The target was a DUF4783 domain-containing protein from Bacteroidales, with this sequence: MYNFLKITCLLLPLLVCGRLSAQSQNPERLDVFTPISKYIVSGDAECLSAWFDENLDLSVIAQEGNASRNQAKRIIKAFFSSYTPRDFTITHTAEKANMKYALGNLSAGGENFTVTIFITTKGDGYKIQQFKIEKM

The starting design was an 84-residue minibinder: MLEEFERIRRKMVELRNRPSVRSNPEKRRRLRRLFKFLRAMLYDEDGNLLDLEEAAKDPYYRRRQRFLYAEFEYFEEYVREQEQ

The two are predicted to dock like this:
């Protein structure tokens, strides 16, 4: 009976320290481009589009313009269907105030593309406001 | 607005002429893309100059303008850091 209470008292301090230790094990969300890169290379238009703003500046191989999230999802899905991603590597990043920028090289369908991504802070999160795929 | 675009264009031409940029294929490619972006802000698909006063009334156009400026500033900074 008291051995359980002794363990519980010890566990309470350890739970506080353990929570801090568990939080230190969690990767920071500092690099928003990691999950975005994963969805690009896996051709996951659905998960990628969850990062899109309600409307964004979209450019896919010379087709450019303002697109809704759903329009952008459909266009990107069609691109991934025509050009199956094989590799995506971020080559440059920059940030200033509430804006994050990435430039990357996409190998897809035997072709090479430059991908441009602008993300801005909106509310509690980050949203893609420009997404460009241009033939290299 | 046109003066601002022309100022940026002149700076982009200056950067294009720097030996550190001219000798680097990646920097040449990034600058070429910036020129394409600038052209898309100024001209329609037929090559006619946009009515910039009318275009600037569109918040989407102004957002694209800010992205052009940001991408140019990032490139200019990148070149400067590489030249140290």
């Amino acid at each position: 009976m008291y051995n359980f209470l002794k363990i519980t008292c010890l566990l309470l301090p350890l739970l506080v320290c353990g929570r801090l230790s568990a939080q230190s094990q969690n990767p920071e969300r500092l690099d928003v481009f990691t999950p975005i890169s994963k969805y690009i290379v896996s051709g996951d238009a659905e998960c990628l589009s969850a990062w899109f703003d309600e409307n964004l500046d979209l450019s896919v191989i010379a087709q450019e313009g303002n697109a809704s999230r759903n329009q952008a999802k459909r266009i990107i899905k069609a691109f991934f269907s025509s050009y199956t991603p094989r590799d995506f590597t971020i080559t440059h990043t920059a940030e200033k105030a509430n804006m994050k920028y990435a430039l990357g090289n996409l190998s897809a369908g035997g072709e090479n593309f430059t991908v441009t991504i602008f993300i801005t802070t909106k509310g509690d999160g980050y949203k893609i406001q420009q997404f460009k795929i241009e033939k290299m | 607005m046109l003066e601002e675009f022309e100022r940026i264009r002149r700076k982009m031409v200056e950067l294009r002429n720097r030996p550190s940029v001219r000798s680097n294929p990646e920097k040449r490619r990034r600058l070429r893309r910036l020129f394409k972006f600038l052209r898309a802000m100024l001209y329609d698909e037929d090559g006619n100059l946009l009515d910039l006063e009318e275009a600037a009334k569109d918040p989407y156009y102004r957002r694209r303008q800010r992205f052009l400026y940001a991408e140019f500033e990032y490139f200019e900074e990148y070149v400067r850091e590489q030249e140290q």

Every structure and every effect on binding described here was computed by a model rather than measured.

The first trial changed the binder's glutamate 71 to glycine. Swapped into the starting design, our incumbent, this mutation was predicted to impair binding severely. Glu71, on helix 5, had hydrogen-bonded to the target's Tyr101 and rested against both that ring and Phe118. With glycine, the model found no reliable pose. Glycine has no side chain and also tends to loosen a helix, so either effect could have contributed.

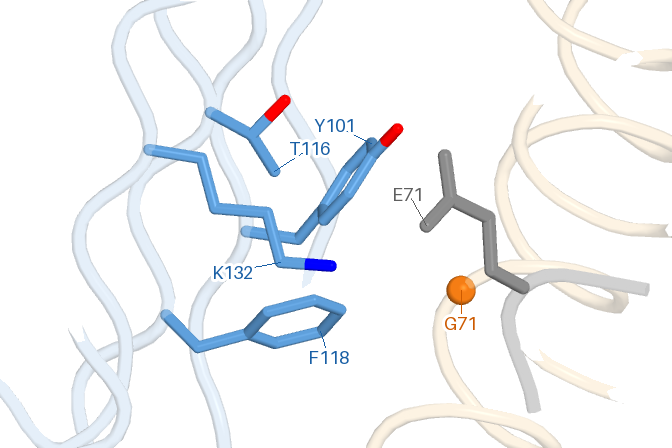
Glutamate 71 to glycine near target Tyr101 and Phe118, with the old side chain in gray, the new residue in orange and the target's residues in blue. Dashes in these pictures mark polar contacts in a single prediction; a bond that most other predictions lack is treated as absent in the text.

Over on helix 3, the second trial changed arginine 30 to glutamate. The verdict on predicted affinity was a steep decline from the incumbent. Arg30 had lain against the target's His92 and Leu103, and the variant could not be placed with confidence. A shorter, negatively charged side chain was probably a poor cover for a ring and a hydrocarbon.

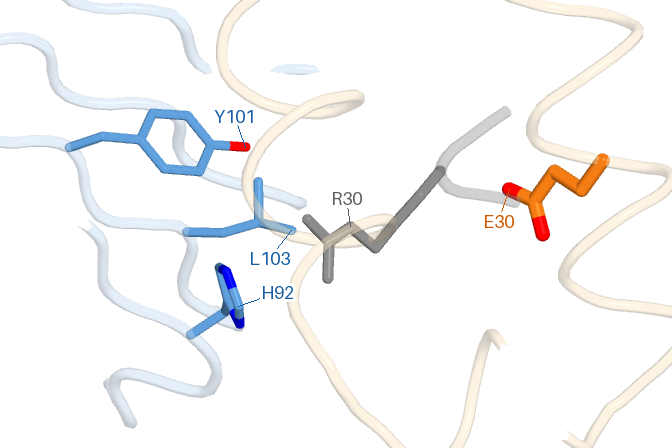
Arginine 30 to glutamate, laid onto the earlier design's pose, with target His92, Tyr101 and Leu103.

Next came phenylalanine 37 to histidine, also on helix 3. When introduced into this binder, it greatly weakened modelled binding. Phe37 had only grazed the target's Gln130 and Lys132, yet the smaller, more polar ring left no convincing complex. Such faint contacts did not explain so large a loss.

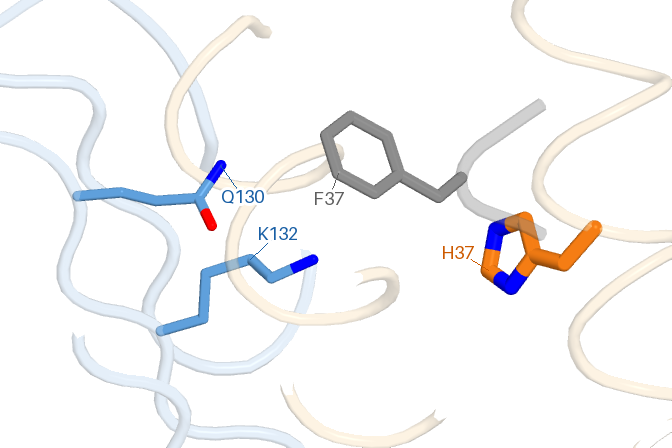
Phenylalanine 37 to histidine, laid onto the earlier design's pose, with target Gln130 and Lys132.

The fourth trial took arginine 64 to glutamine, on helix 5. Predicted binding of the target deteriorated sharply. The binder's Arg64 had leaned on the target's Asp57 and formed salt bridges with that residue and the target's Glu64. Neutral glutamine cannot form salt bridges, but without a trustworthy pose for the variant, we could not tell whether the missing charge was the cause.

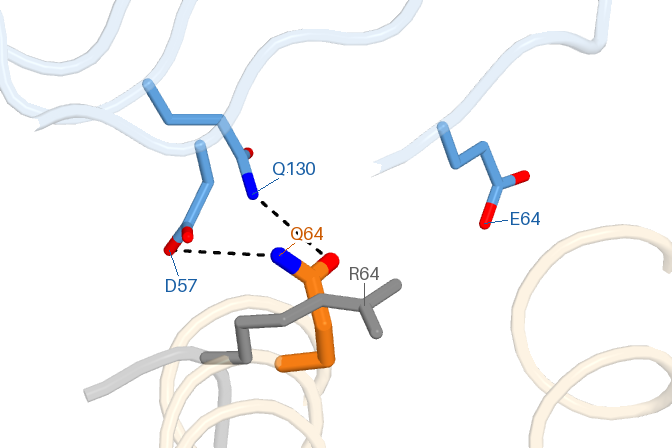
Arginine 64 to glutamine, beside target Asp57, Glu64 and Gln130.

One helical turn away, tyrosine 60 to histidine seemed to diminish predicted affinity greatly. Tyr60 had sat against the target's Asp57 and Asn66 and hydrogen-bonded to the backbone of Asn66. With histidine, the model could not settle on a placement. Perhaps the smaller, more polar ring covered that surface less well. The starting design remained the incumbent.

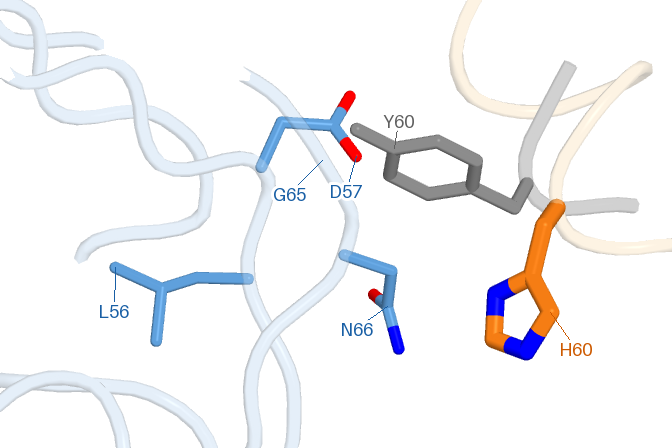
Tyrosine 60 to histidine, with target Leu56, Asp57, Gly65 and Asn66.

The sixth trial changed alanine 40 to lysine, on helix 3. This variant showed better predicted binding and became the incumbent. Ala40 had scarcely reached the target's Glu64, whereas Lys40 formed a salt bridge with it. The likely benefit was a side chain long enough to bring a positive charge to an acidic neighbor.

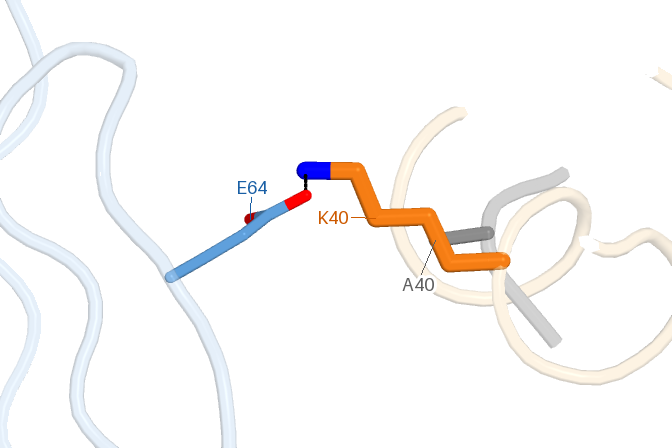
Alanine 40 to lysine, beside target Glu64.

With Lys40 in place, the seventh trial changed arginine 30 to tryptophan. Swapped into the incumbent, it gave a large boost to computed binding and was carried forward. In the preceding design, Arg30 had hydrogen-bonded to the target's His92 and touched Leu103. Trp30 gave up the hydrogen bond but nestled against His92, Tyr101 and Leu103. Taken with the glutamate result, this suggested that the patch preferred a broad, largely nonpolar ring to either charged side chain.

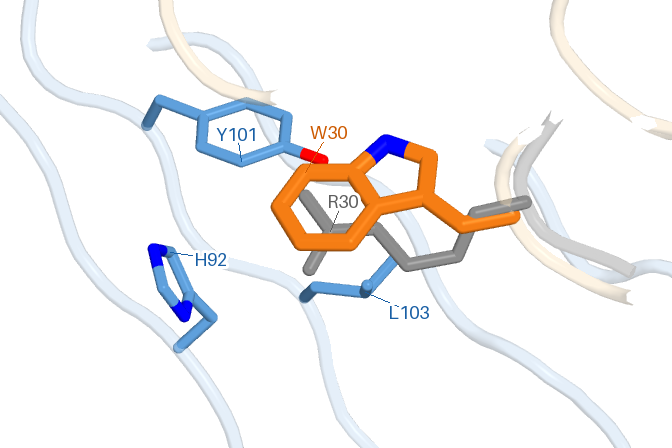
Arginine 30 to tryptophan, with target His92, Tyr101 and Leu103.

The eighth trial changed glutamate 71 to isoleucine. Here, predicted affinity fell far below the incumbent's. Glu71 had still been hydrogen-bonded to the target's Tyr101 and in contact with Phe118, and the variant had no dependable pose. Isoleucine offers bulk, but its side chain cannot accept a hydrogen bond. Since glycine also fared badly, the polar link to Tyr101 may have been what both lacked.

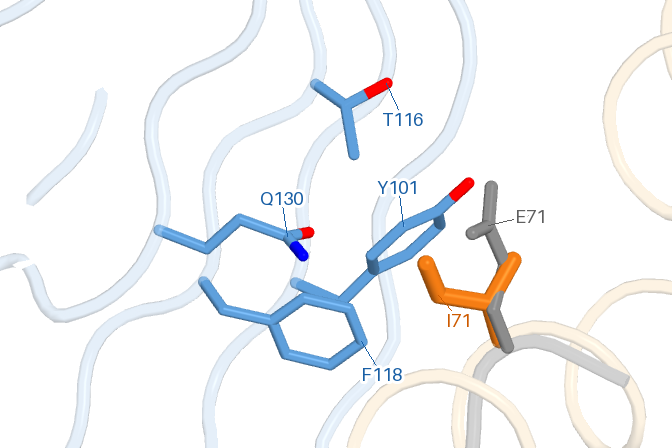
Glutamate 71 to isoleucine, laid onto the earlier design's pose, near target Tyr101 and Phe118.

Back on helix 3, the ninth trial took arginine 33 to tyrosine. Once introduced, it was predicted to impair binding drastically. In the incumbent, Arg33 lay against the target's Thr114 and hydrogen-bonded to it. With tyrosine, the arrangement of the complex became uncertain. A rigid ring may have been unable to follow the path of the flexible arginine or reproduce its polar contact.

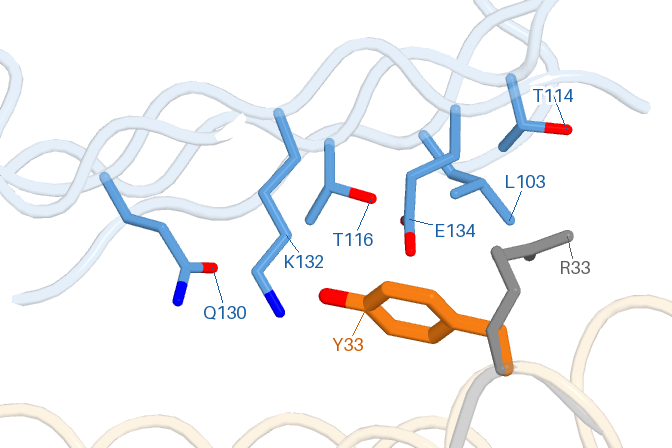
Arginine 33 to tyrosine, laid onto the earlier design's pose, near target Leu103, Thr114, Thr116 and Glu134.

The tenth trial changed arginine 64 to glycine. Modelled binding afterward remained comparable, and the incumbent stayed. By now the binder's Arg64 merely rested on the target's Asp57, without its earlier salt bridges. Gly64 hardly touched Asp57, while the binder's Arg63 moved its salt bridge from target Asp53 to Asp57, contacted Leu56 and hydrogen-bonded to Asn66. That neighbor may have compensated. Why, then, had glutamine been so costly? It was tested before Lys40 and Trp30 arrived, so we could not separate the effect of the substitution from that of its background.

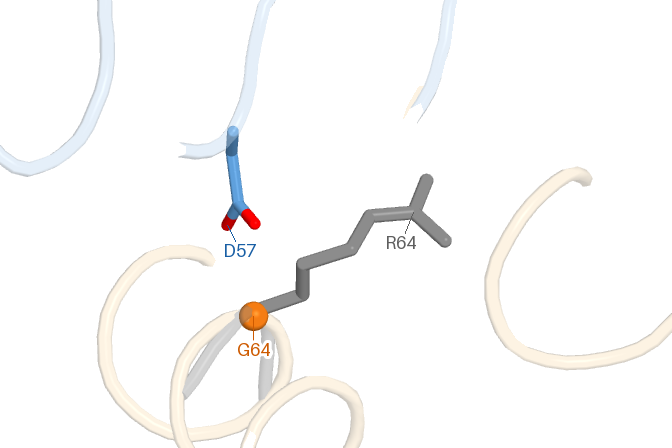
Arginine 64 to glycine, beside target Asp57.

In the eleventh trial, phenylalanine 37 to tyrosine appeared to enhance predicted affinity, and it joined Lys40 and Trp30 in the incumbent. Where Phe37 had just brushed the target's Gln130 and Lys132, Tyr37 hydrogen-bonded to Gln130. Keeping the full ring and adding a hydroxyl plausibly put a polar group where the shorter histidine could not. The binder's Arg63 also gained contact with target Leu56 and a hydrogen bond to Asn66, while losing its salt bridge to Asp53, so the new bond at Tyr37 may not have acted alone.

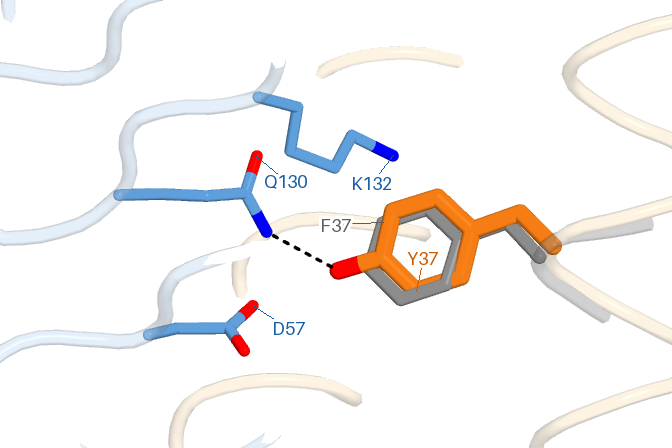
Phenylalanine 37 to tyrosine, with target Asp57, Gln130 and Lys132.

The twelfth trial changed phenylalanine 67 to histidine, on helix 5. The variant showed essentially unchanged predicted binding and was not kept. Phe67 had spread across the target's Met99, Phe118, Thr120, Gln129 and Gln130. His67 stayed against Phe118 and Gln129 and hydrogen-bonded to Gln130. Meanwhile, the binder's Tyr37 switched its hydrogen bond from Gln130 to the target's Glu134, which also gained a salt bridge with the binder's Lys36. New polar contacts may have offset the lost packing.

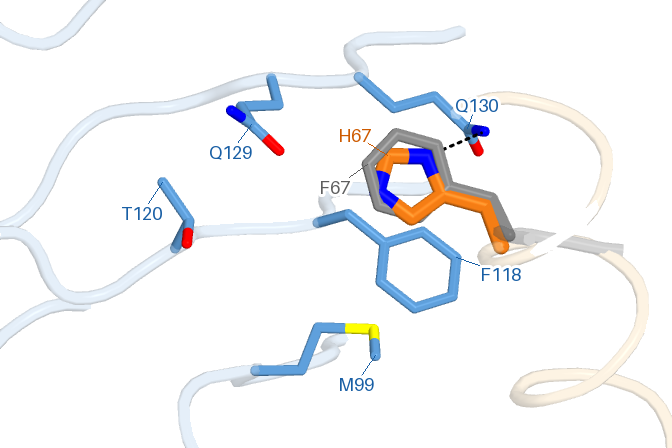
Phenylalanine 67 to histidine, with target Met99, Phe118, Thr120, Gln129 and Gln130.

Farther along that helix came tyrosine 74 to tryptophan. Placed in the incumbent, it did not appreciably alter computed binding, so tyrosine stayed. Tyr74 had contacted the target's Ala94, Lys96, Tyr101 and Phe118, and the larger ring added Glu95 and Met99. Elsewhere, the binder's Lys36 paired with target Glu134, while the binder's Ala70 lost touch with Phe118. Apparently there was room for tryptophan, but a wider footprint brought no net advantage.

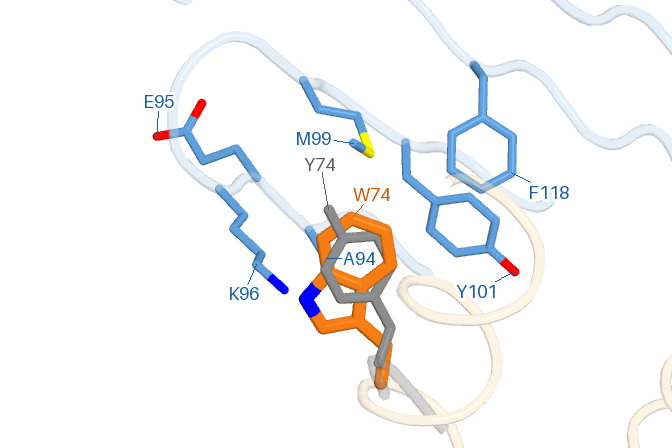
Tyrosine 74 to tryptophan, with target Ala94, Glu95, Lys96, Met99, Tyr101 and Phe118.

The fourteenth trial took tyrosine 60 to phenylalanine. Predicted affinity showed no real departure from the incumbent, which was retained. Both rings lay against the target's Asn66, and the variant again gained the salt bridge between binder Lys36 and target Glu134. Tyr60 had already lost its original hydrogen bond to the target's backbone, so the hydroxyl looked dispensable here. The earlier histidine result hinted that the ring's size or nonpolar character mattered more, although that trial had a different background.

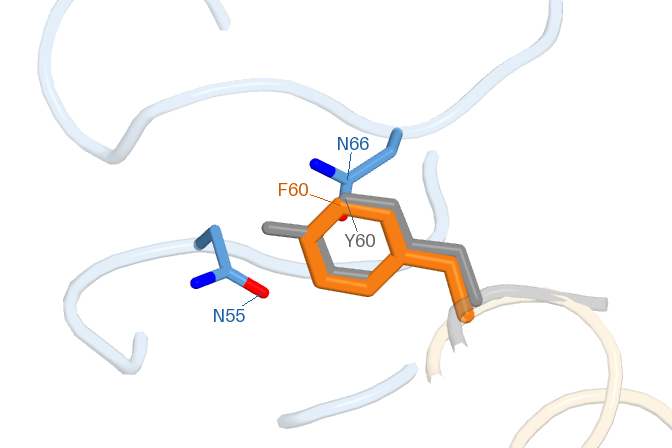
Tyrosine 60 to phenylalanine, beside target Asn55 and Asn66.

Then came glutamate 73 to aspartate, on helix 5. Introduced into this binder, it had no clear effect on predicted binding and was set aside. Glu73 had lain along the target's Lys96 and formed a salt bridge with it. The shorter Asp73 made no lasting contact with the target, and the binder's Tyr74 also lost Lys96. That ion pair probably contributed little, as often happens when water competes for the charges.

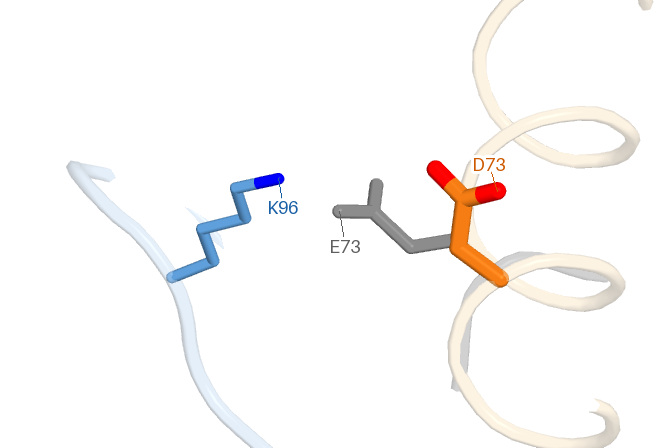
Glutamate 73 to aspartate, beside target Lys96.

The sixteenth trial changed alanine 70 to methionine, on the same helix. Binding of the target was expected to remain about the same, and alanine stayed. Both side chains touched the target's Met99 and Phe118, while in the variant the binder's Phe67 lost contact with target Thr120. Methionine suited this nonpolar patch chemically, but its extra length found no new partner.

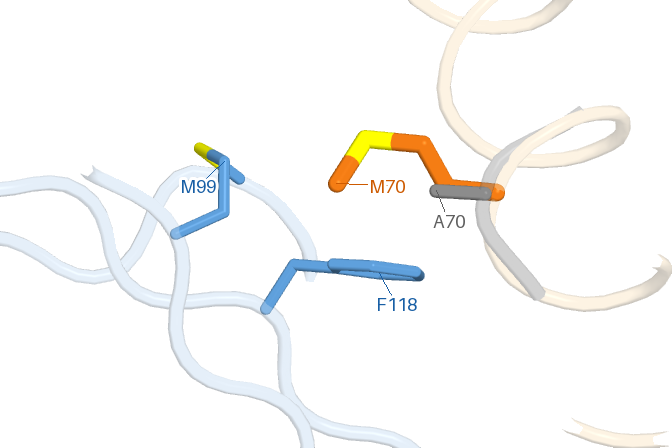
Alanine 70 to methionine, with target Met99 and Phe118.

The best design overall therefore carried alanine 40 to lysine, arginine 30 to tryptophan and phenylalanine 37 to tyrosine. It was predicted to bind far better than the starting design, with a confidently modelled interface.

Its sequence was: MLEEFERIRRKMVELRNRPSVRSNPEKRRWLRRLFKYLRKMLYDEDGNLLDLEEAAKDPYYRRRQRFLYAEFEYFEEYVREQEQ

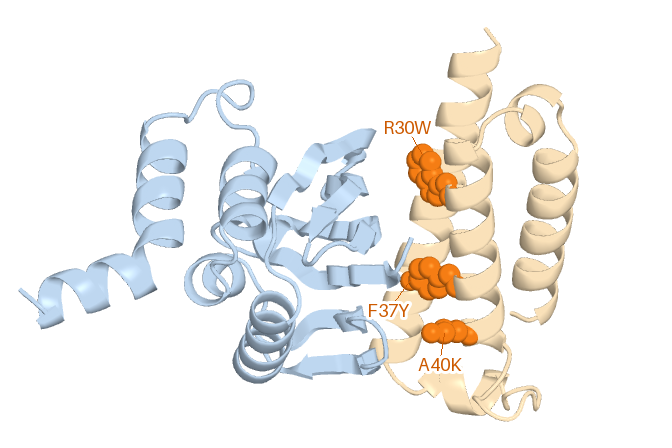
The whole final complex, with the target in pale blue, the binder in pale orange and the side chains that differ from the start as orange spheres.

So what did this target want from a binder? The predictions favored helices 3 and 5 lying across its strands. On helix 3, they favored a broad aromatic ring at position 30 against the target's His92, Tyr101 and Leu103, arginine at 33 against Thr114, tyrosine at 37 reaching Gln130, and lysine at 40 opposite Glu64. On helix 5, they favored keeping glutamate at 71 for the target's Tyr101, and either tyrosine or phenylalanine at 60 against Asn66.

Around the target's Phe118, the predictions allowed more freedom: phenylalanine or histidine at binder position 67, alanine or methionine at 70, and tyrosine or tryptophan at 74. The salt bridge from position 73 appeared optional. Arginine remained the cautious choice at 64, where glutamine was costly in the starting design but glycine was tolerated later. Beyond that, the predictions argued against glutamate at 30, tyrosine at 33, histidine at 37 or 60, and glycine or isoleucine at 71.